User: The target is an anti-sigma factor antagonist from Streptosporangiales, or possibly one domain of it: MRTNNLPPPVPEAPDPVRGGPGSVAEGLTTRRLAGHTVIALHGDLDIATAPDVRERLIAALRRATAPVIIDLSGVTFCDANGLALLIAARRRARHDGLGLVLAAPRPPMVKLLRITGLHRAFTVHPTLAEARRHRKPATRPATSPTAIG

The starting design is a 92-residue minibinder: MMSEEKFERIEAILRRLIDRIAEVEDDFQAEAEMLAELAMKAIREYRENPNEESKKDFRLIAKMVLQFLRNSKNPEIRSLARYLEEVLKILN

Predicted structure:
């Protein structure tokens, strides 16, 4: 009677959980940190990629419980499809009362945000480090009573 | 050389476009509407400070919105691309 293991291991690239608390997905990486969440976008944001990245970005925003930084340092190209996903993210964040800022856009995207006027619709930090320094923990009840006075 | 009449025509076309987008049921309706609003802001900035740079900026944004509408999977949205085609003809 033969009982050898018949199915070969399924060759897949399961994303091993990164050493951080976030998750990795194609085109988008999420890291949940104390007091904020970093969502990093990667690659081109165009007609071929933006619809899938948009879906994943909105899903990550729905799960976020702390202010969000969208890290744009990995975005190599952005057209109207890329702007559309940023617009969708902003609408979702505002609907949920979630803080949302952009970090580290590359020079072509900085220009695109400026000429479209979207730089006025977002808070944009030149680096991720700067965006993280300006983040506060999620709002919580006041823990100090007002002094008598 | 852009005349006030041409500016007014472009703005009127963009307003009609925005109104038409608002009437379409589509998963990307809100994005399309906002992109068209960005084009409206850009033509107003060009009108207020008319020069080659502001004209170039408006043309770039108008072409981006045109591309977004043309590439929609929704034929109702795709048909609205003709509004940006007319805008770009007036601009030339």
């Amino acid at each position: 009677m033969r009982t050898n293991n018949l199915p070969p291991p399924v060759p897949e690239a399961p994303d091993p959980v990164r050493g951080g608390p976030g998750s990795v997905a194609e085109g988008l990486t999420t890291r949940r940190l104390a007091g904020h969440t970093v969502i990093a976008l990667h690659g081109d944001l165009d007609i071929a990629t933006a619809p899938d990245v948009r879906e994943r970005l909105i899903a990550a925003l729905r799960r976020a419980t702390a202010p969000v930084i969208i890290d744009l340092s990995g975005v190599t190209f952005c057209d109207a499809n890329g702007l559309a996903l940023l617009i969708a993210a902003r609408r979702r964040a505002r609907h949920d009362g979630l803080g949302l800022v952009l970090a580290a856009p590359r020079p072509p995207m900085v220009k695109l945000l400026r000429i479209t006027g979207l730089h006025r619709a977002f808070t944009v930090h030149p680096t991720l480090a700067e965006a993280r320094r300006h983040r506060k923990p999620a709002t919580r009840p006041a823990t100090s009573p007002t002094a008598i006075g | 050389m852009m005349s006030e009449e041409k500016f007014e025509r472009i703005e009127a076309i963009l307003r009609r476009l925005i109104d038409r987008i608002a009437e379409v049921e589509d998963d990307f309706q809100a994005e399309a509407e906002m992109l068209a609003e960005l084009a409206m802001k850009a033509i107003r900035e060009y009108r207020e400070n008319p020069n080659e740079e502001s004209k170039k900026d408006f043309r770039l944004i108008a072409k981006m919105v045109l591309q977004f509408l043309r590439n929609s999977k929704n034929p109702e949205i795709r048909s609205l691309a003709r509004y940006l085609e007319e805008v770009l003809k007036i601009l030339n």

Where does it sit on the target?

Expert: Binder helices 2 and 3 lie across a largely helical, nonpolar patch that includes target A80, L83, A84, I87, L112, I115 and L118. Target arginines R54, R91 and R120 border it. All structures and outcomes here come from computer prediction, and none is confirmed by experiment. Each mutant is compared with the incumbent, the best design so far.

User: Binder I61, in helix 3, packs against target I115 and T116. Does I to T at position 61 favour or disfavour binding?

Expert: It is predicted to favour binding, and this mutant becomes the incumbent. T61 keeps T116 but loses I115, while binder L38 also loses T116. Lost contacts do not explain a gain, though a smaller, more polar residue may suit this spot.

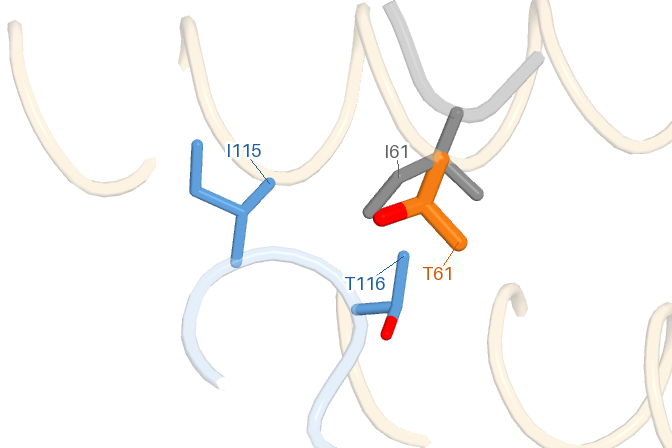
I to T at position 61 beside target I115 and T116, with the old side chain gray, the new one orange and target residues blue. Only one of the repeated predictions is pictured each time, with dashes for its possible hydrogen bonds; the description keeps to bonds found in a majority of the models.

User: Binder E23, in helix 1, has no lasting target contact. Would E to A at position 23 likely compromise the binder's hold?

Expert: Unlikely; the predicted hold stays about the same. Alanine makes no lasting contact either, so the incumbent keeps E23.

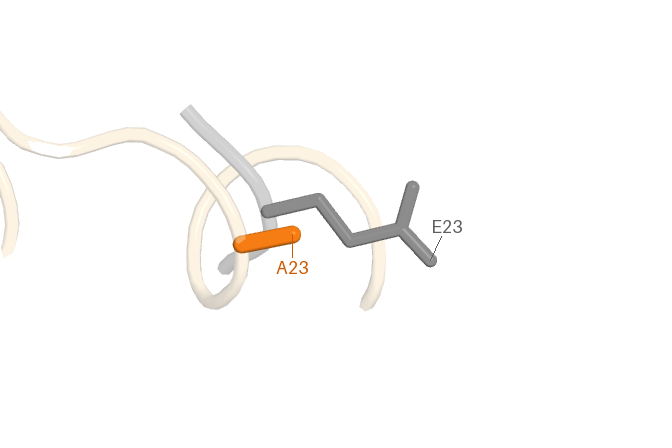
E to A at position 23, with no target residue near enough to draw.

User: Binder M64, in helix 3, rests against target D79, A80, L83 and L112. Summarise the binding consequence of M to W at position 64.

Expert: Greatly reduced binding is predicted, and the binder can no longer be placed reliably. A rigid indole probably cannot fit where flexible methionine does. M64 stays.

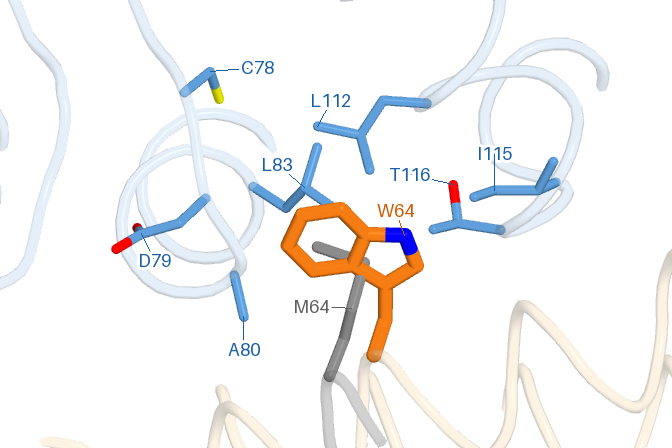
M to W at position 64 among target residues including D79, A80, L83 and L112.

User: Binder E31, in helix 2, forms a salt bridge with target R54 and touches A84, I87 and A88. Good or bad for binding: E to I at position 31?

Expert: Very bad, in the prediction, with no dependable arrangement of the complex. Isoleucine cannot pair with arginine, and its branched shape may crowd the target helix. E31 stays.

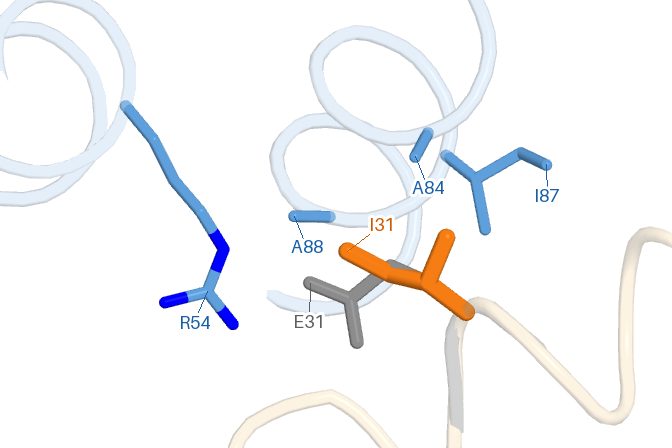
E to I at position 31, overlaid on the incumbent's pose, with target R54, A84, I87 and A88.

User: Binder L38, in helix 2, leans on target L118. True or false: L to E at position 38 strengthens binding.

Expert: False; predicted binding gets far weaker, and the binder's placement becomes uncertain. Burying a carboxylate against leucine would strip away its water without supplying a partner, a likely reason. L38 stays.

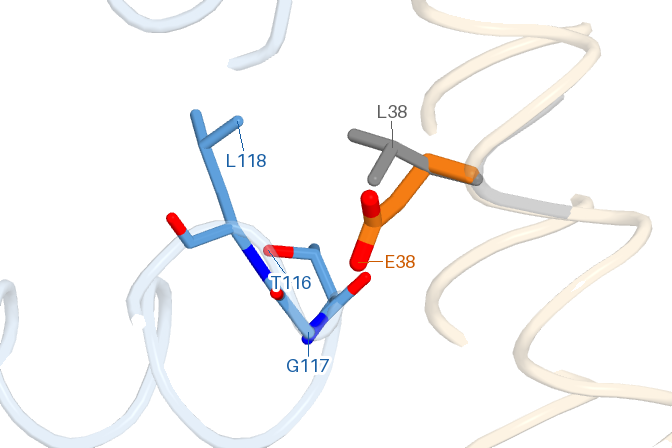
L to E at position 38, overlaid on the incumbent's pose, with target T116, G117 and L118.

User: Binder D57, in helix 3, touches target I115. Would you expect D to S at position 57 to help the binder engage?

Expert: No, modelled engagement seems unaffected. Serine hydrogen bonds to the I115 backbone, perhaps trading one modest interaction for another. The incumbent keeps D57.

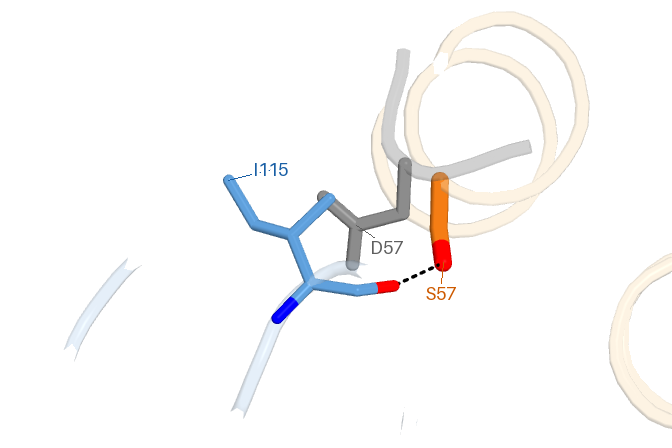
D to S at position 57 beside target I115.

User: Binder F28, in a loop, lies against target R54. Comment on whether F to L at position 28 favours or disfavours binding.

Expert: It is predicted to do neither. The binder shifts, but leucine still touches R54, suggesting that an aromatic ring is unnecessary here. The incumbent is unchanged.

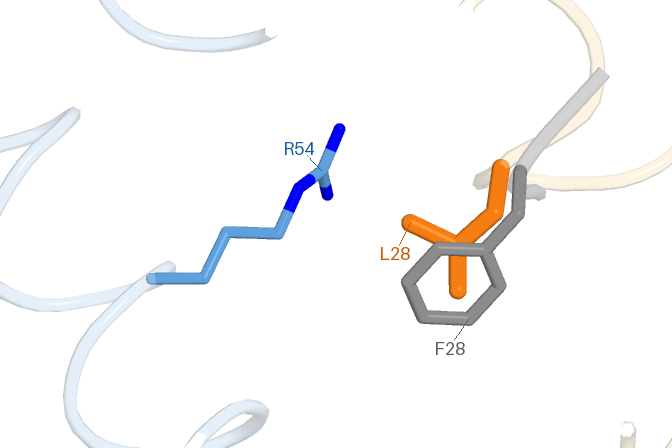
F to L at position 28 beside target R54.

User: Binder loop residue D27 grazes target R54, while L38 meets L118 and D57 meets I115. Would D to Y at position 27, L to S at position 38 and D to Y at position 57 together compromise the hold?

Expert: Yes, severely: the prediction yields no trustworthy complex, and none is kept. Losing the leucine is a plausible cause, given the glutamate result there, but either tyrosine could contribute.

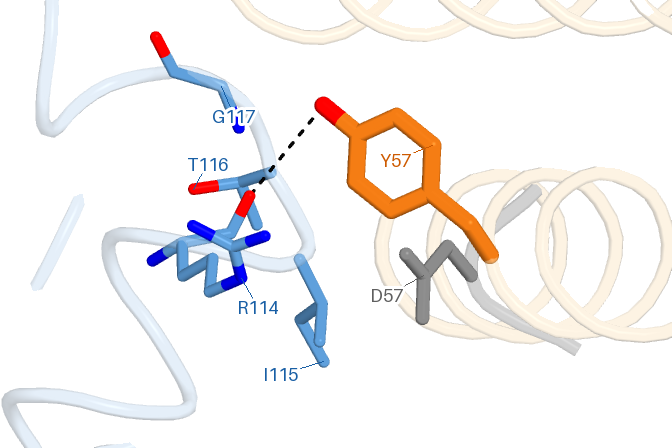
D to Y at position 57 near target R114, I115, T116 and G117.

User: Binder D27 only just reaches target R54. Summarise the consequence of D to E at position 27 alone.

Expert: Essentially unaltered binding is expected. The longer glutamate forms a salt bridge with R54, but that arginine already has binder E31 as a partner, so another may add little. D27 stays.

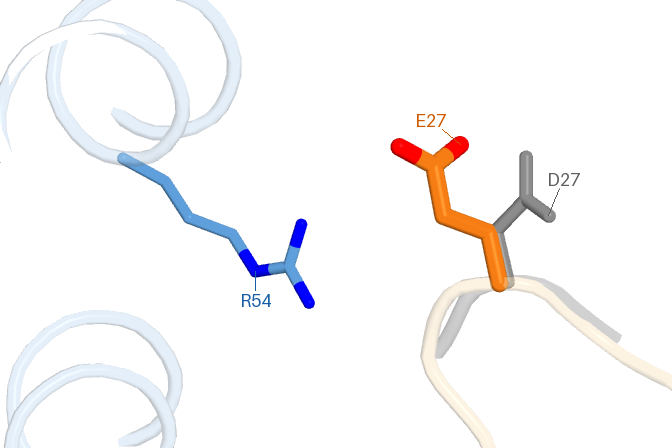
D to E at position 27 beside target R54.

User: Binder M34, in helix 2, contacts target I87. Good or bad for binding: M to T at position 34?

Expert: Good, by prediction, and this becomes the incumbent, carrying T34 and T61. Threonine still contacts I87, and the binder shifts. A shorter side chain may let the helix settle more comfortably, although the contacts alone do not show why.

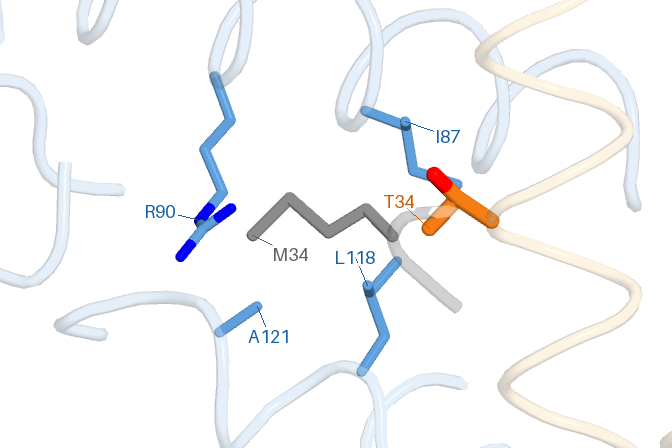
M to T at position 34 near target I87, R90, L118 and A121.

User: Binder A30, in helix 2, sits against target R91. True or false: A to V at position 30 strengthens binding.

Expert: False; computed binding gets weaker. Valine still touches R91, so no lost contact accounts for it. Its branching next to the backbone may fit poorly or strain the helix. A30 stays.

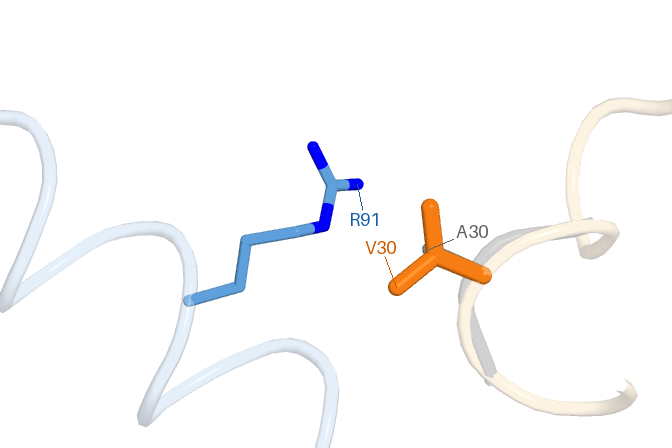
A to V at position 30 beside target R91.

User: Binder L38 meets target L118, E45 in helix 2 pairs with R120, and F68 in helix 3 covers A80, N81 and A84. Would you expect L to Q at position 38, E to Q at position 45 and F to W at position 68 together to help?

Expert: No, they are predicted to hinder engagement greatly, and none is kept. Q38 and W68 retain their neighbours, but Q45 only brushes R120, and binder M64 loses target D79 and L83. Added polarity at 38, the lost salt bridge and extra bulk at 68 could each contribute.

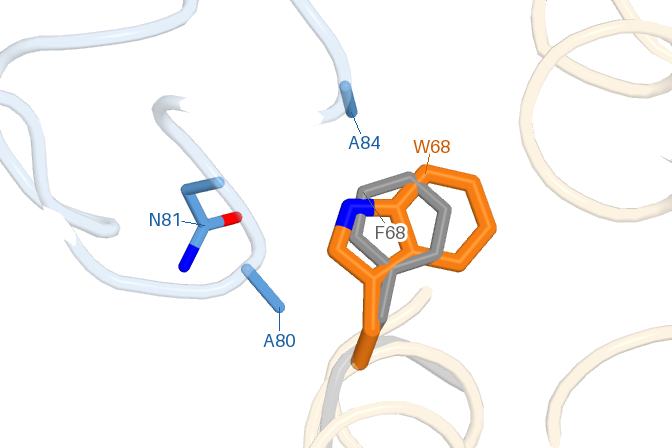
F to W at position 68 beside target A80, N81 and A84.

User: Binder E45 makes that salt bridge with target R120. Does E to D at position 45 favour or disfavour binding?

Expert: Neither, in the prediction. Aspartate preserves the salt bridge, so either acid seems to serve. The incumbent keeps E45.

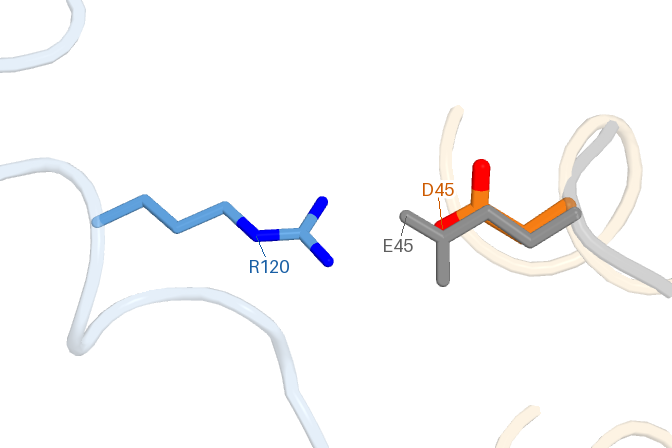
E to D at position 45 beside target R120.

User: Back to binder A30, against target R91. Would A to P at position 30 likely compromise the hold?

Expert: Unlikely; the modelled hold stays about the same, and proline keeps the R91 contact. Proline is often tolerated near the start of a helix, as here, so valine's drawback may be shape more than size. A30 stays.

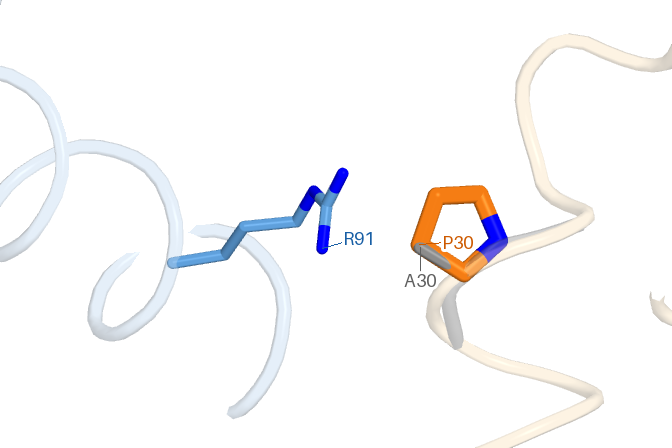
A to P at position 30 beside target R91.

User: Binder R9, in helix 1, has no lasting target contact, F28 touches R54, and M64 touches D79, A80, L83 and L112. Summarise the combined consequence of R to E at position 9, F to L at position 28 and M to L at position 64.

Expert: Enhanced binding is predicted, and all three enter the incumbent. E9 stays clear of the target, L28 keeps R54, and L64 retains only A80 and L112. Binder T61 regains a contact with target T116. Leucine may fit well at 64, or extra negative charge may suit this arginine-rich target. L28 alone made no clear difference earlier, but no single mutation can be credited.

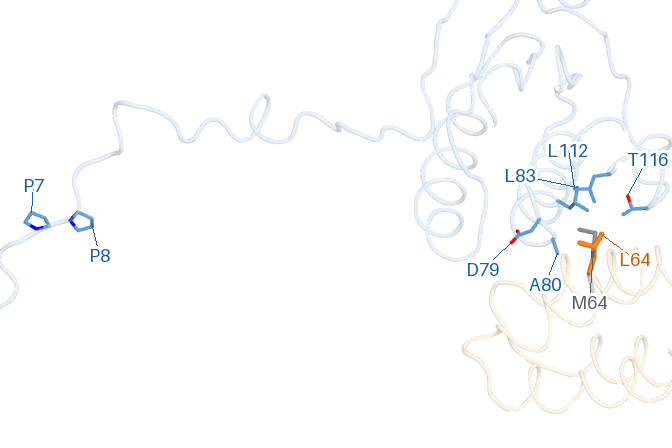
M to L at position 64 among target residues including D79, A80, L83 and L112.

User: Binder A42, in helix 2, has no lasting target contact, L60 in helix 3 touches I115, and F68 covers A80, N81 and A84. Good or bad together: A to R at position 42, L to Y at position 60 and F to Y at position 68?

Expert: Neither good nor bad, as computed, so none is kept. R42 hydrogen bonds to the backbone of target R114 and I115 but brings positive charge near R114 and R120. Y60 adds L112 to its I115 contact, and Y68 keeps the same neighbours. Repulsion may cancel the new interactions.

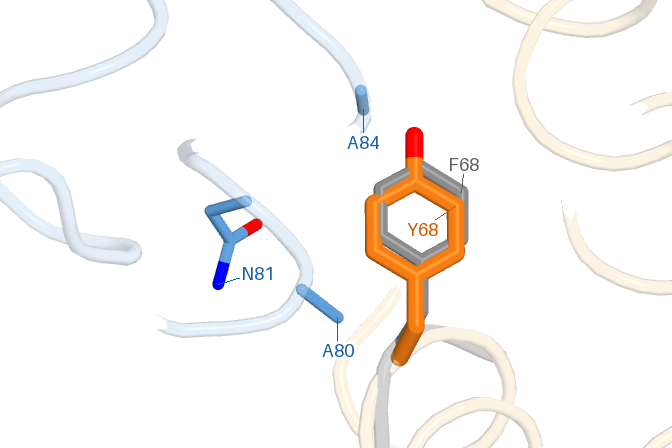
F to Y at position 68 beside target A80, N81 and A84.

User: Binder R15, in helix 1, makes no lasting target contact. True or false: R to Q at position 15 strengthens binding.

Expert: False; predicted binding is essentially unchanged. Glutamine also stays clear of the target, and simply removing a positive charge here seems to achieve little. R15 stays.

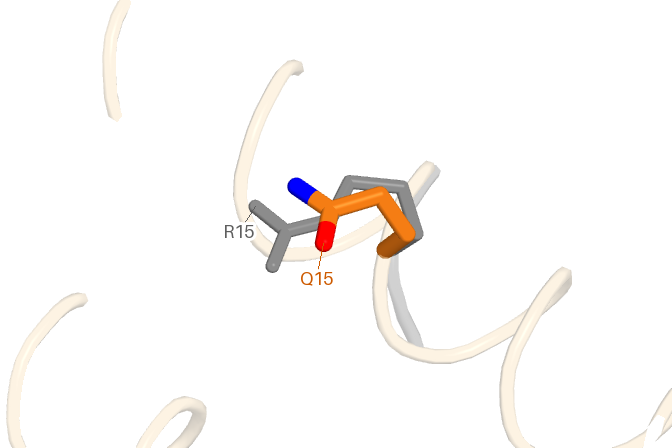
R to Q at position 15, with no target residue near enough to draw.

User: Which design is best overall?

Expert: The incumbent carrying E9, L28, T34, T61 and L64, which is predicted to bind far better than the start, with a confidently modelled interface: MMSEEKFEEIEAILRRLIDRIAEVEDDLQAEAETLAELAMKAIREYRENPNEESKKDFRLTAKLVLQFLRNSKNPEIRSLARYLEEVLKILN

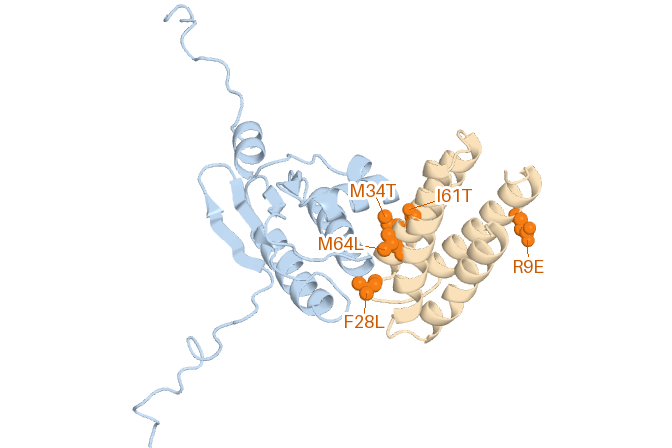
The whole final complex, with the target pale blue, the binder pale orange and side chains that differ from the start as orange spheres.

User: What does this target want from a binder?

Expert: The predictions favour a nonpolar centre with acids reaching the surrounding arginines. In the centre, binder L38 meets target L118, L35 meets I87, L60 meets I115, L64 meets A80 and L112, and F68 covers A80, N81 and A84. Compact threonines are favoured at 34, against I87, and at 61, which in the final model touches T116 and hydrogen bonds to the I115 backbone.

Around the edge, binder E31 pairs with target R54, and either acid at 45 pairs with R120. Binder E53 and D57 also pair with target R114 in the final model, though serine is tolerated at 57 in an earlier design. Position 28 accepts leucine or phenylalanine, and position 30 alanine or proline.

The predictions argue most strongly against tryptophan at 64, isoleucine at 31 and glutamate at 38, and less strongly against valine at 30. Other polar residues at 38 are suspect, though they appear only alongside further mutations. Extra contacts alone promise little: the predictions favour side chains that fit the patch while preserving its charge pairs.